The target was a butyrophilin subfamily 1 member A1-like protein from Rhineura floridana, possibly a single domain of it: GKSIGHVTLDPDTAHPLLVVCDDQKSVMWRGEKQDLPKNPERFEKMFCVLGCERFTSGRHCWEVEVEAGWKETMWAVGVAKESVQRKGVVGFCPKKGFWAVGKDFSVSVFPGQFWAFRSSKPNLLKLRWFWETPLTLSREPRKIRVSLDYEEGCVKFFDADTNESVFTFTSASFSGEEVRPFFWLNAGVVLKC

The starting design was a helical minibinder of 63 residues: ELSEAQKIFISVFEKLDEKGQEKFLENILFAAQVVNKVLYQNKDKSREEIVEIAKELIAKDLS

The site was built mostly from the target's loops. The binder's third helix lay across an aromatic and hydrophobic surface formed by Trp29, Met46, Phe47, Trp70, Met74 and Trp184. Its first two helices reached toward the target's Pro122, Leu124 and Lys95, and its fourth touched Lys45. Every structure here, and every verdict on whether binding rose, fell or held, came from computation rather than measurement.

## Mutant 1: E22D+Q41A

Swapping in E22D+Q41A was predicted to leave an equally good binder. In the second helix, the shorter Asp22 kept the salt bridge to the target's Lys95 but no longer packed against it. In the third, Ala41 gave up the glutamine's contact with the target's Trp29 and its hydrogen bond to the Gly31 backbone. Those contacts apparently mattered little, and the starting sequence remained the working design.

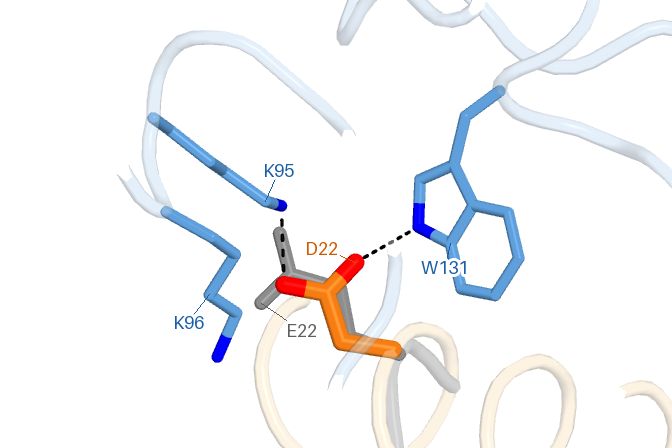
E22D is shown near the target's Lys95, Lys96 and Trp131, with the old side chain gray, the new one orange and target residues blue. Only one of the repeated predictions is pictured each time, with dashes for its possible hydrogen bonds; the description keeps to bonds found in a majority of the models.

## Mutant 2: I28V+Y40T

Relative to the working design, I28V+Y40T seemed to disfavor complex formation in the model. Ile28 had only grazed the target's Leu124 and Leu127, and valine made no lasting contact. Tyr40 had spanned the target's Trp29, Trp70, Ala187 and Gly188, whereas threonine reached just Trp70 and Ala187. Losing the ring was the likelier cause, though this pair could not establish that. Neither mutation was kept.

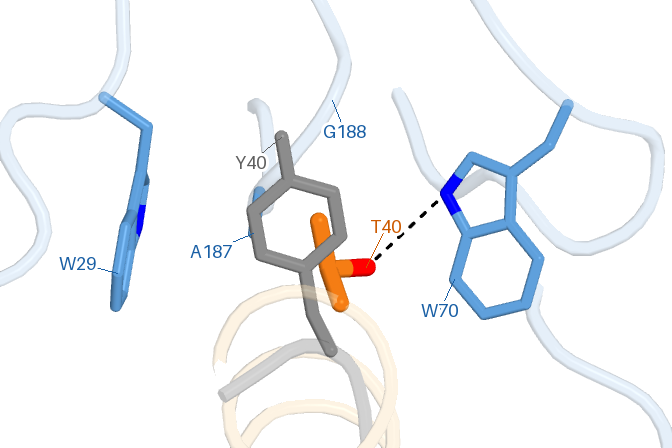
Y40T is shown with the target's Trp29, Trp70, Ala187 and Gly188.

## Mutant 3: N36I+K37A

The N36I+K37A mutant looked like an improvement in predicted binding. In the third helix, Asn36 had hydrogen-bonded to the target's Asn186 and the backbones of Glu72 and Ala187. Isoleucine traded those bonds for packing against Trp70, Glu72, Met74, Phe105 and Asn186, plausibly a better match for such greasy surroundings. Ala37 still touched the target's Trp29 and Phe47, without lysine's charge. Elsewhere, the binder's Asp61 gained a salt bridge to Lys45. The credit could not be divided, and both mutations entered the working design.

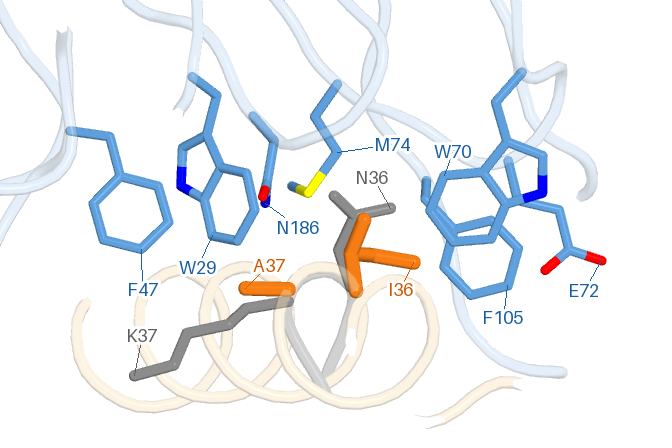
N36I+K37A is shown among the target's Trp29, Phe47, Trp70, Met74 and Phe105.

## Mutant 4: F13Y

The computed effect of F13Y on binding, judged against the working design, was neutral. Phe13, in the first helix, had rested on the target's Leu124, and tyrosine rested on Pro122 instead. One hydrophobic contact replaced another, and the mutation was not adopted.

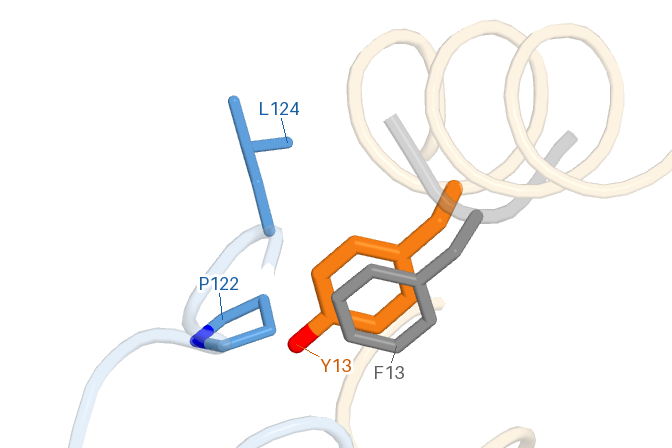
F13Y is shown beside the target's Pro122 and Leu124.

## Mutant 5: F13Y+D61E

Introducing F13Y+D61E was predicted to make a stronger binder. This time Tyr13 touched both Pro122 and Leu124 on the target. In the fourth helix, Glu61 kept the salt bridge to the target's Lys45 and added a backbone hydrogen bond to it, although two packing contacts disappeared elsewhere. Since F13Y alone had been neutral, the longer acid probably helped, by itself or together with the tyrosine. Both were carried forward.

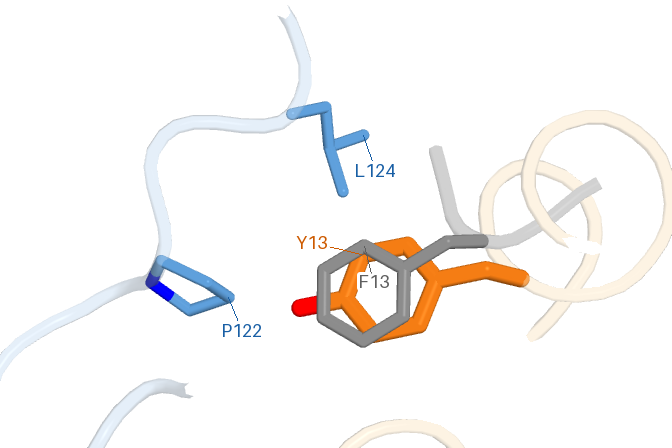
F13Y, one of the two mutations, is shown with the target's Pro122 and Leu124.

## Mutant 6: E1G

In the model, E1G seemed to leave complex formation unaffected. Neither glutamate nor glycine at the binder's N-terminus held on to the target. The target's Phe130 merely exchanged one binder partner, Leu25, for another, Ile28. The working design stood.

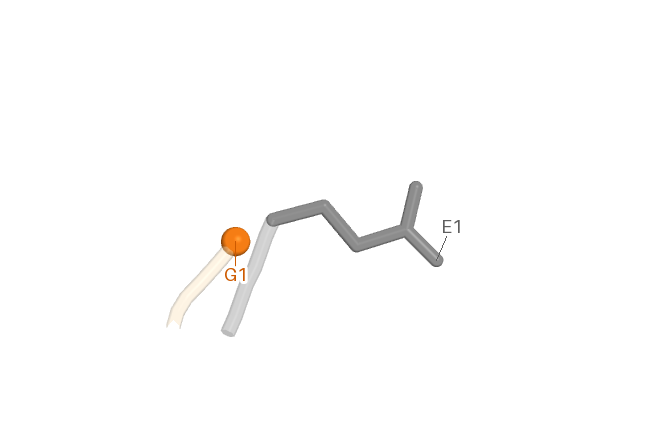
E1G is shown with no target residue close enough to draw.

## Mutant 7: I28K

Honestly, the I28K mutant looked like a step forward in predicted binding. Ile28, early in the third helix, had brushed the target's Val107 and Trp129, and lysine made no steady contact at all. The pose, however, shifted. The binder's Ser3, Glu4 and Ala5 gained hydrogen bonds to the target's Glu72, while the binder's Glu22 lost its salt bridges to Lys95 and Lys96. The benefit presumably came from this new seating, and I28K joined the working design.

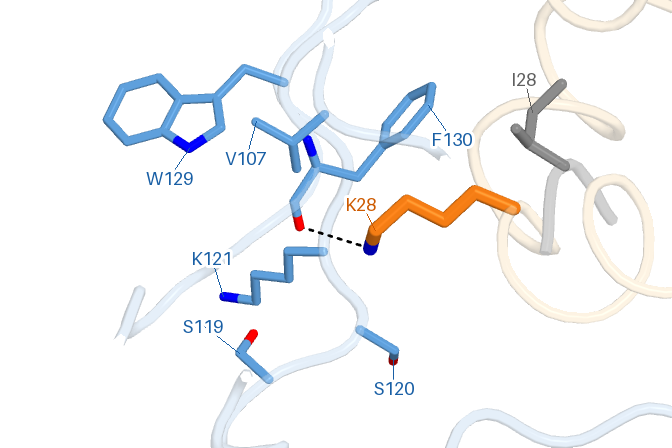
I28K is shown near the target's Val107, Trp129 and Phe130.

## Mutant 8: K28F+I36L

The predicted effect of K28F+I36L was a reduction in binding. Phe28 packed against the target's Trp129, while Leu36 lost the target's Trp70 and Phe105 and picked up Thr73. The pose moved again, restoring the salt bridges from the binder's Glu22 and breaking the N-terminal hydrogen bonds to the target's Glu72. Phenylalanine may have drawn the binder back toward its earlier seating, but leucine could also have contributed. Both were dropped.

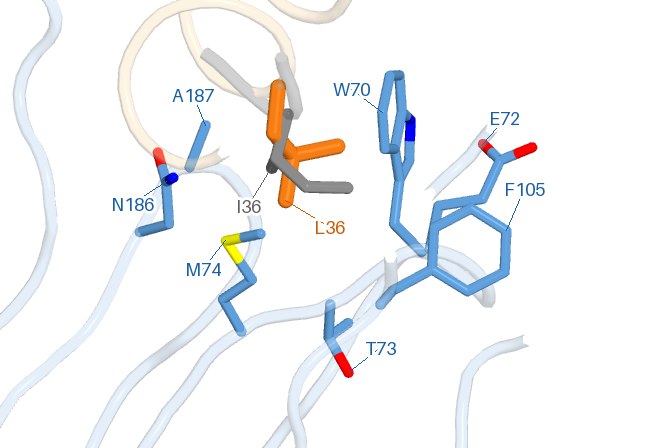
I36L is shown with the target's Trp70, Thr73, Met74 and Phe105.

## Mutant 9: A5R+Q33K

Swapping in A5R+Q33K was expected to leave a far weaker binder. No reliable pose emerged, so only the old contacts offered clues. Ala5 had nestled against the target's Glu72 and Phe105. Gln33, in the middle of the third helix, had hydrogen-bonded to the target's Trp184 and the backbones of Lys45 and Phe47. Arginine might have crowded the first spot, and lysine, whose side chain cannot accept hydrogen bonds, might have buried a charge in the second. Neither was retained.

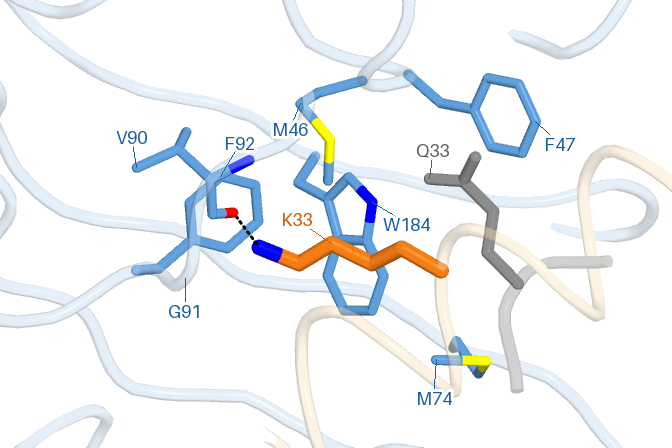
Q33K is shown with the target's Met46, Phe47, Phe92 and Trp184.

## Mutant 10: Q33L

Relative to the working design, Q33L seemed to strongly disfavor the modelled complex. Leucine still packed against the target's Met46 and Phe47, touched Trp184 and kept the backbone bond to Asn186. But the side-chain hydrogen bonds to Lys45, Phe47 and Trp184 were gone, as was the bond from the binder's Glu4 to Glu72. This pocket apparently needed an amide that could both donate and accept, which would also fit the result with lysine. Gln33 stayed.

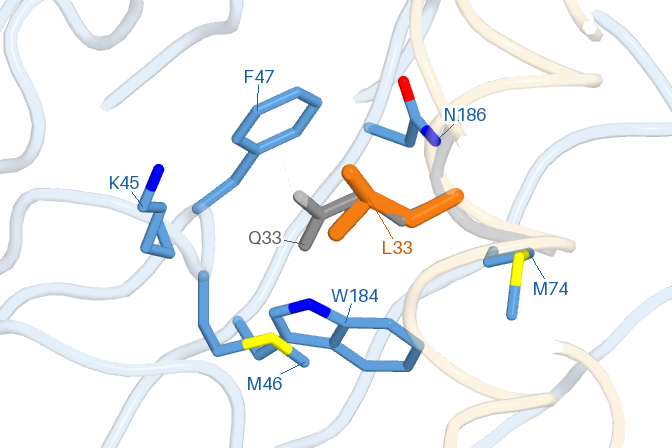
Q33L is shown with the target's Lys45, Met46, Phe47 and Trp184.

## Mutant 11: I36V

The I36V mutant looked like a wash in the predictions. Valine lost the contact with the target's Glu72 but held Trp70, Met74, Phe105 and Asn186. A smaller branched side chain seemed enough to cover this patch, and the working design kept isoleucine.

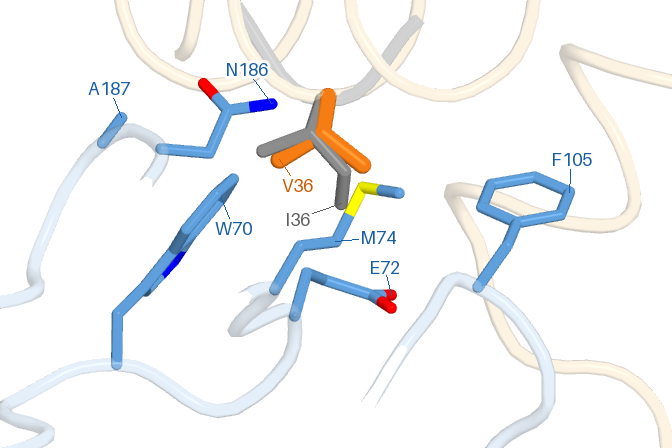
I36V is shown with the target's Trp70, Glu72, Met74 and Phe105.

## Mutant 12: E26N+L39E

The effect of E26N+L39E on computed binding was neutral. By now the binder's Glu26 had no stable partner, and asparagine found none. Glu39 preserved leucine's packing on the target's Trp70 and added a salt bridge to Lys71. The pose shifted, giving the binder's Lys28 a hydrogen bond to Ser106 but costing Glu4 and Ala5 their bonds to Glu72. Gains and losses may have cancelled, and neither mutation was adopted.

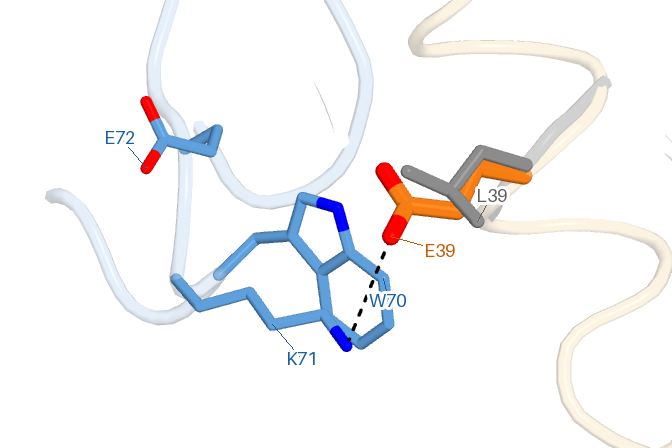
L39E is shown beside the target's Trp70, Lys71 and Glu72.

## Mutant 13: S3R

Putting in S3R was predicted to leave the binder about as good as before. Ser3, in the N-terminal loop, had hydrogen-bonded to the target's Glu72. Arginine only leaned against that residue, forming no salt bridge despite the opposite charge, and the binder's Ala5 stopped packing there. The serine's bond appeared dispensable, but the working design was left alone.

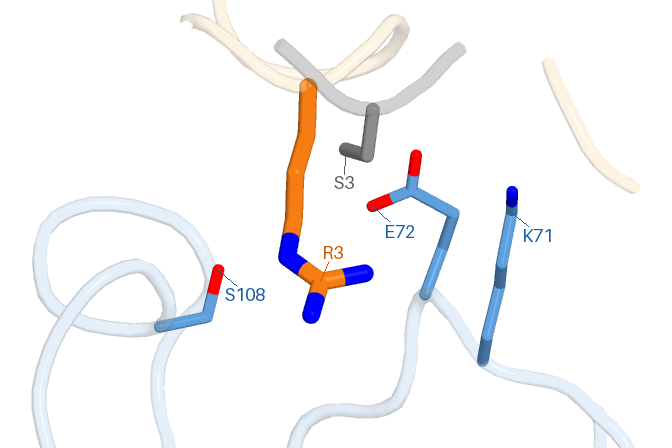
S3R is shown near the target's Lys71, Glu72 and Ser108.

## Mutant 14: K28P+I36L

Compared with the working design, K28P+I36L seemed to leave predicted complex formation unchanged. Pro28 gained contacts with the target's Pro122 and Phe130, while Leu36 exchanged Trp70 for Thr73 and retained Phe105. Lysine was therefore not essential at position 28, and leucine's tolerance here cast suspicion on phenylalanine in K28F+I36L. Neither mutation was carried forward.

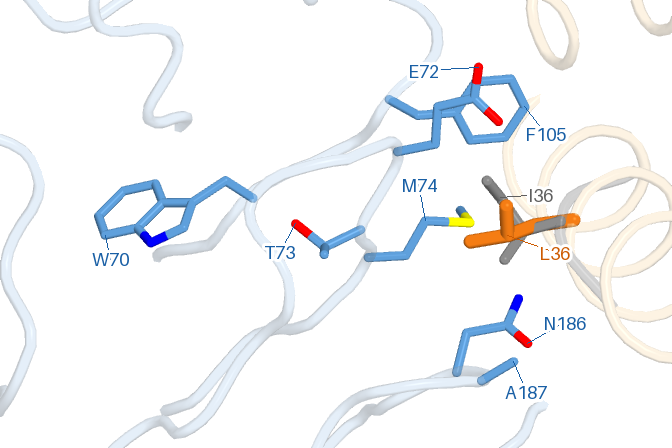
I36L is shown among the target's Trp70, Thr73, Met74 and Phe105.

## Mutant 15: I10V+I36L

The I10V+I36L mutant looked like a draw in computed binding. Ile10, in the first helix, no longer had a steady hold on the target, and neither did valine. Leu36 kept all of isoleucine's partners and added the target's Thr73, again suggesting a flexible taste for aliphatic side chains there. The working design was unchanged.

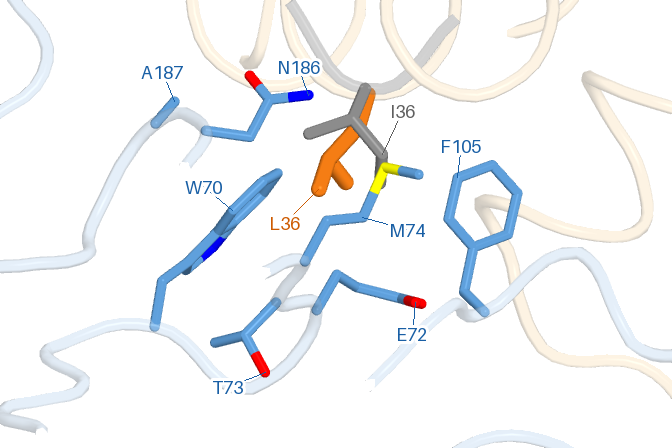
I36L is shown against the target's Trp70, Glu72, Thr73 and Phe105.

## Mutant 16: Y40I

Judged against the working design, the predicted effect of Y40I was a reduction in binding. Like threonine earlier, isoleucine touched the target's Trp70 and Ala187 but lost Trp29 and Gly188. This single mutation suggested that hydrophobicity alone could not replace the reach of tyrosine's broad ring. Tyr40 was retained.

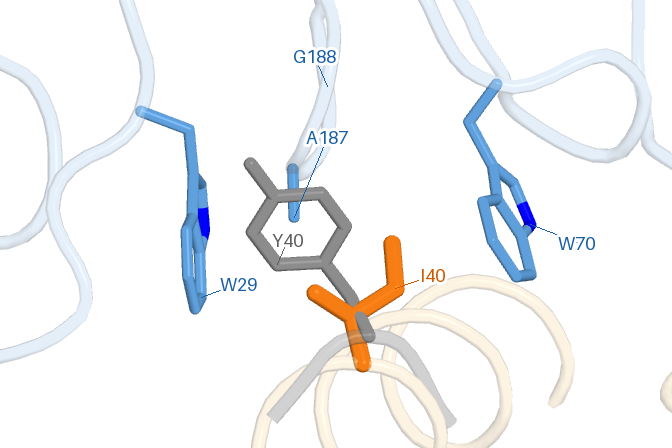
Y40I is shown with the target's Trp29, Trp70, Ala187 and Gly188.

## What the target wanted

The best design carried F13Y+I28K+N36I+K37A+D61E and was predicted to bind far better than the start, with a confidently modelled interface: ELSEAQKIFISVYEKLDEKGQEKFLENKLFAAQVVIAVLYQNKDKSREEIVEIAKELIAKELS

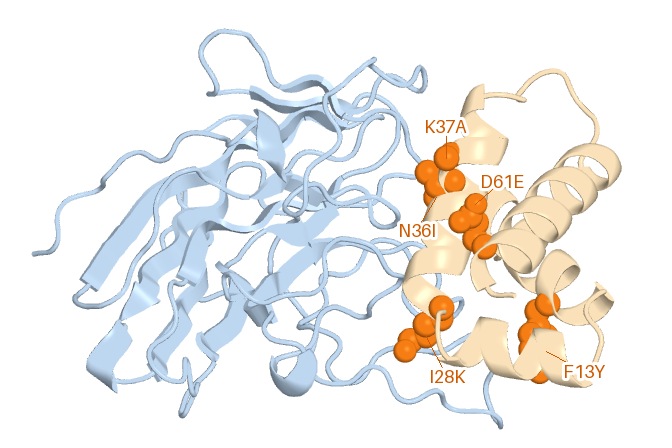
The final complex is shown with the target pale blue, the binder pale orange and side chains that differ from the start as orange spheres.

The predictions favored an interface carried by the binder's third helix. They called for glutamine at position 33, hydrogen-bonded to the target's Trp184 and nearby backbone, and tyrosine at 40, spanning Trp29 and Trp70. Position 36 suited an aliphatic side chain against Met74 and Phe105, whether isoleucine, valine or leucine, with alanine serving at 37. The binder's Leu29 and Phe30 packed around the target's Met46, though they were never varied.

Around that core, the models favored glutamate at 61, facing the target's Lys45, and lysine at 28, which accompanied a pose with the first helix against the target's Glu72 and Phe105. They argued against leucine or lysine at 33, smaller nonaromatic residues at 40 and, less certainly, phenylalanine at 28. Changes at peripheral positions such as 1, 3 and 10 brought no predicted gain.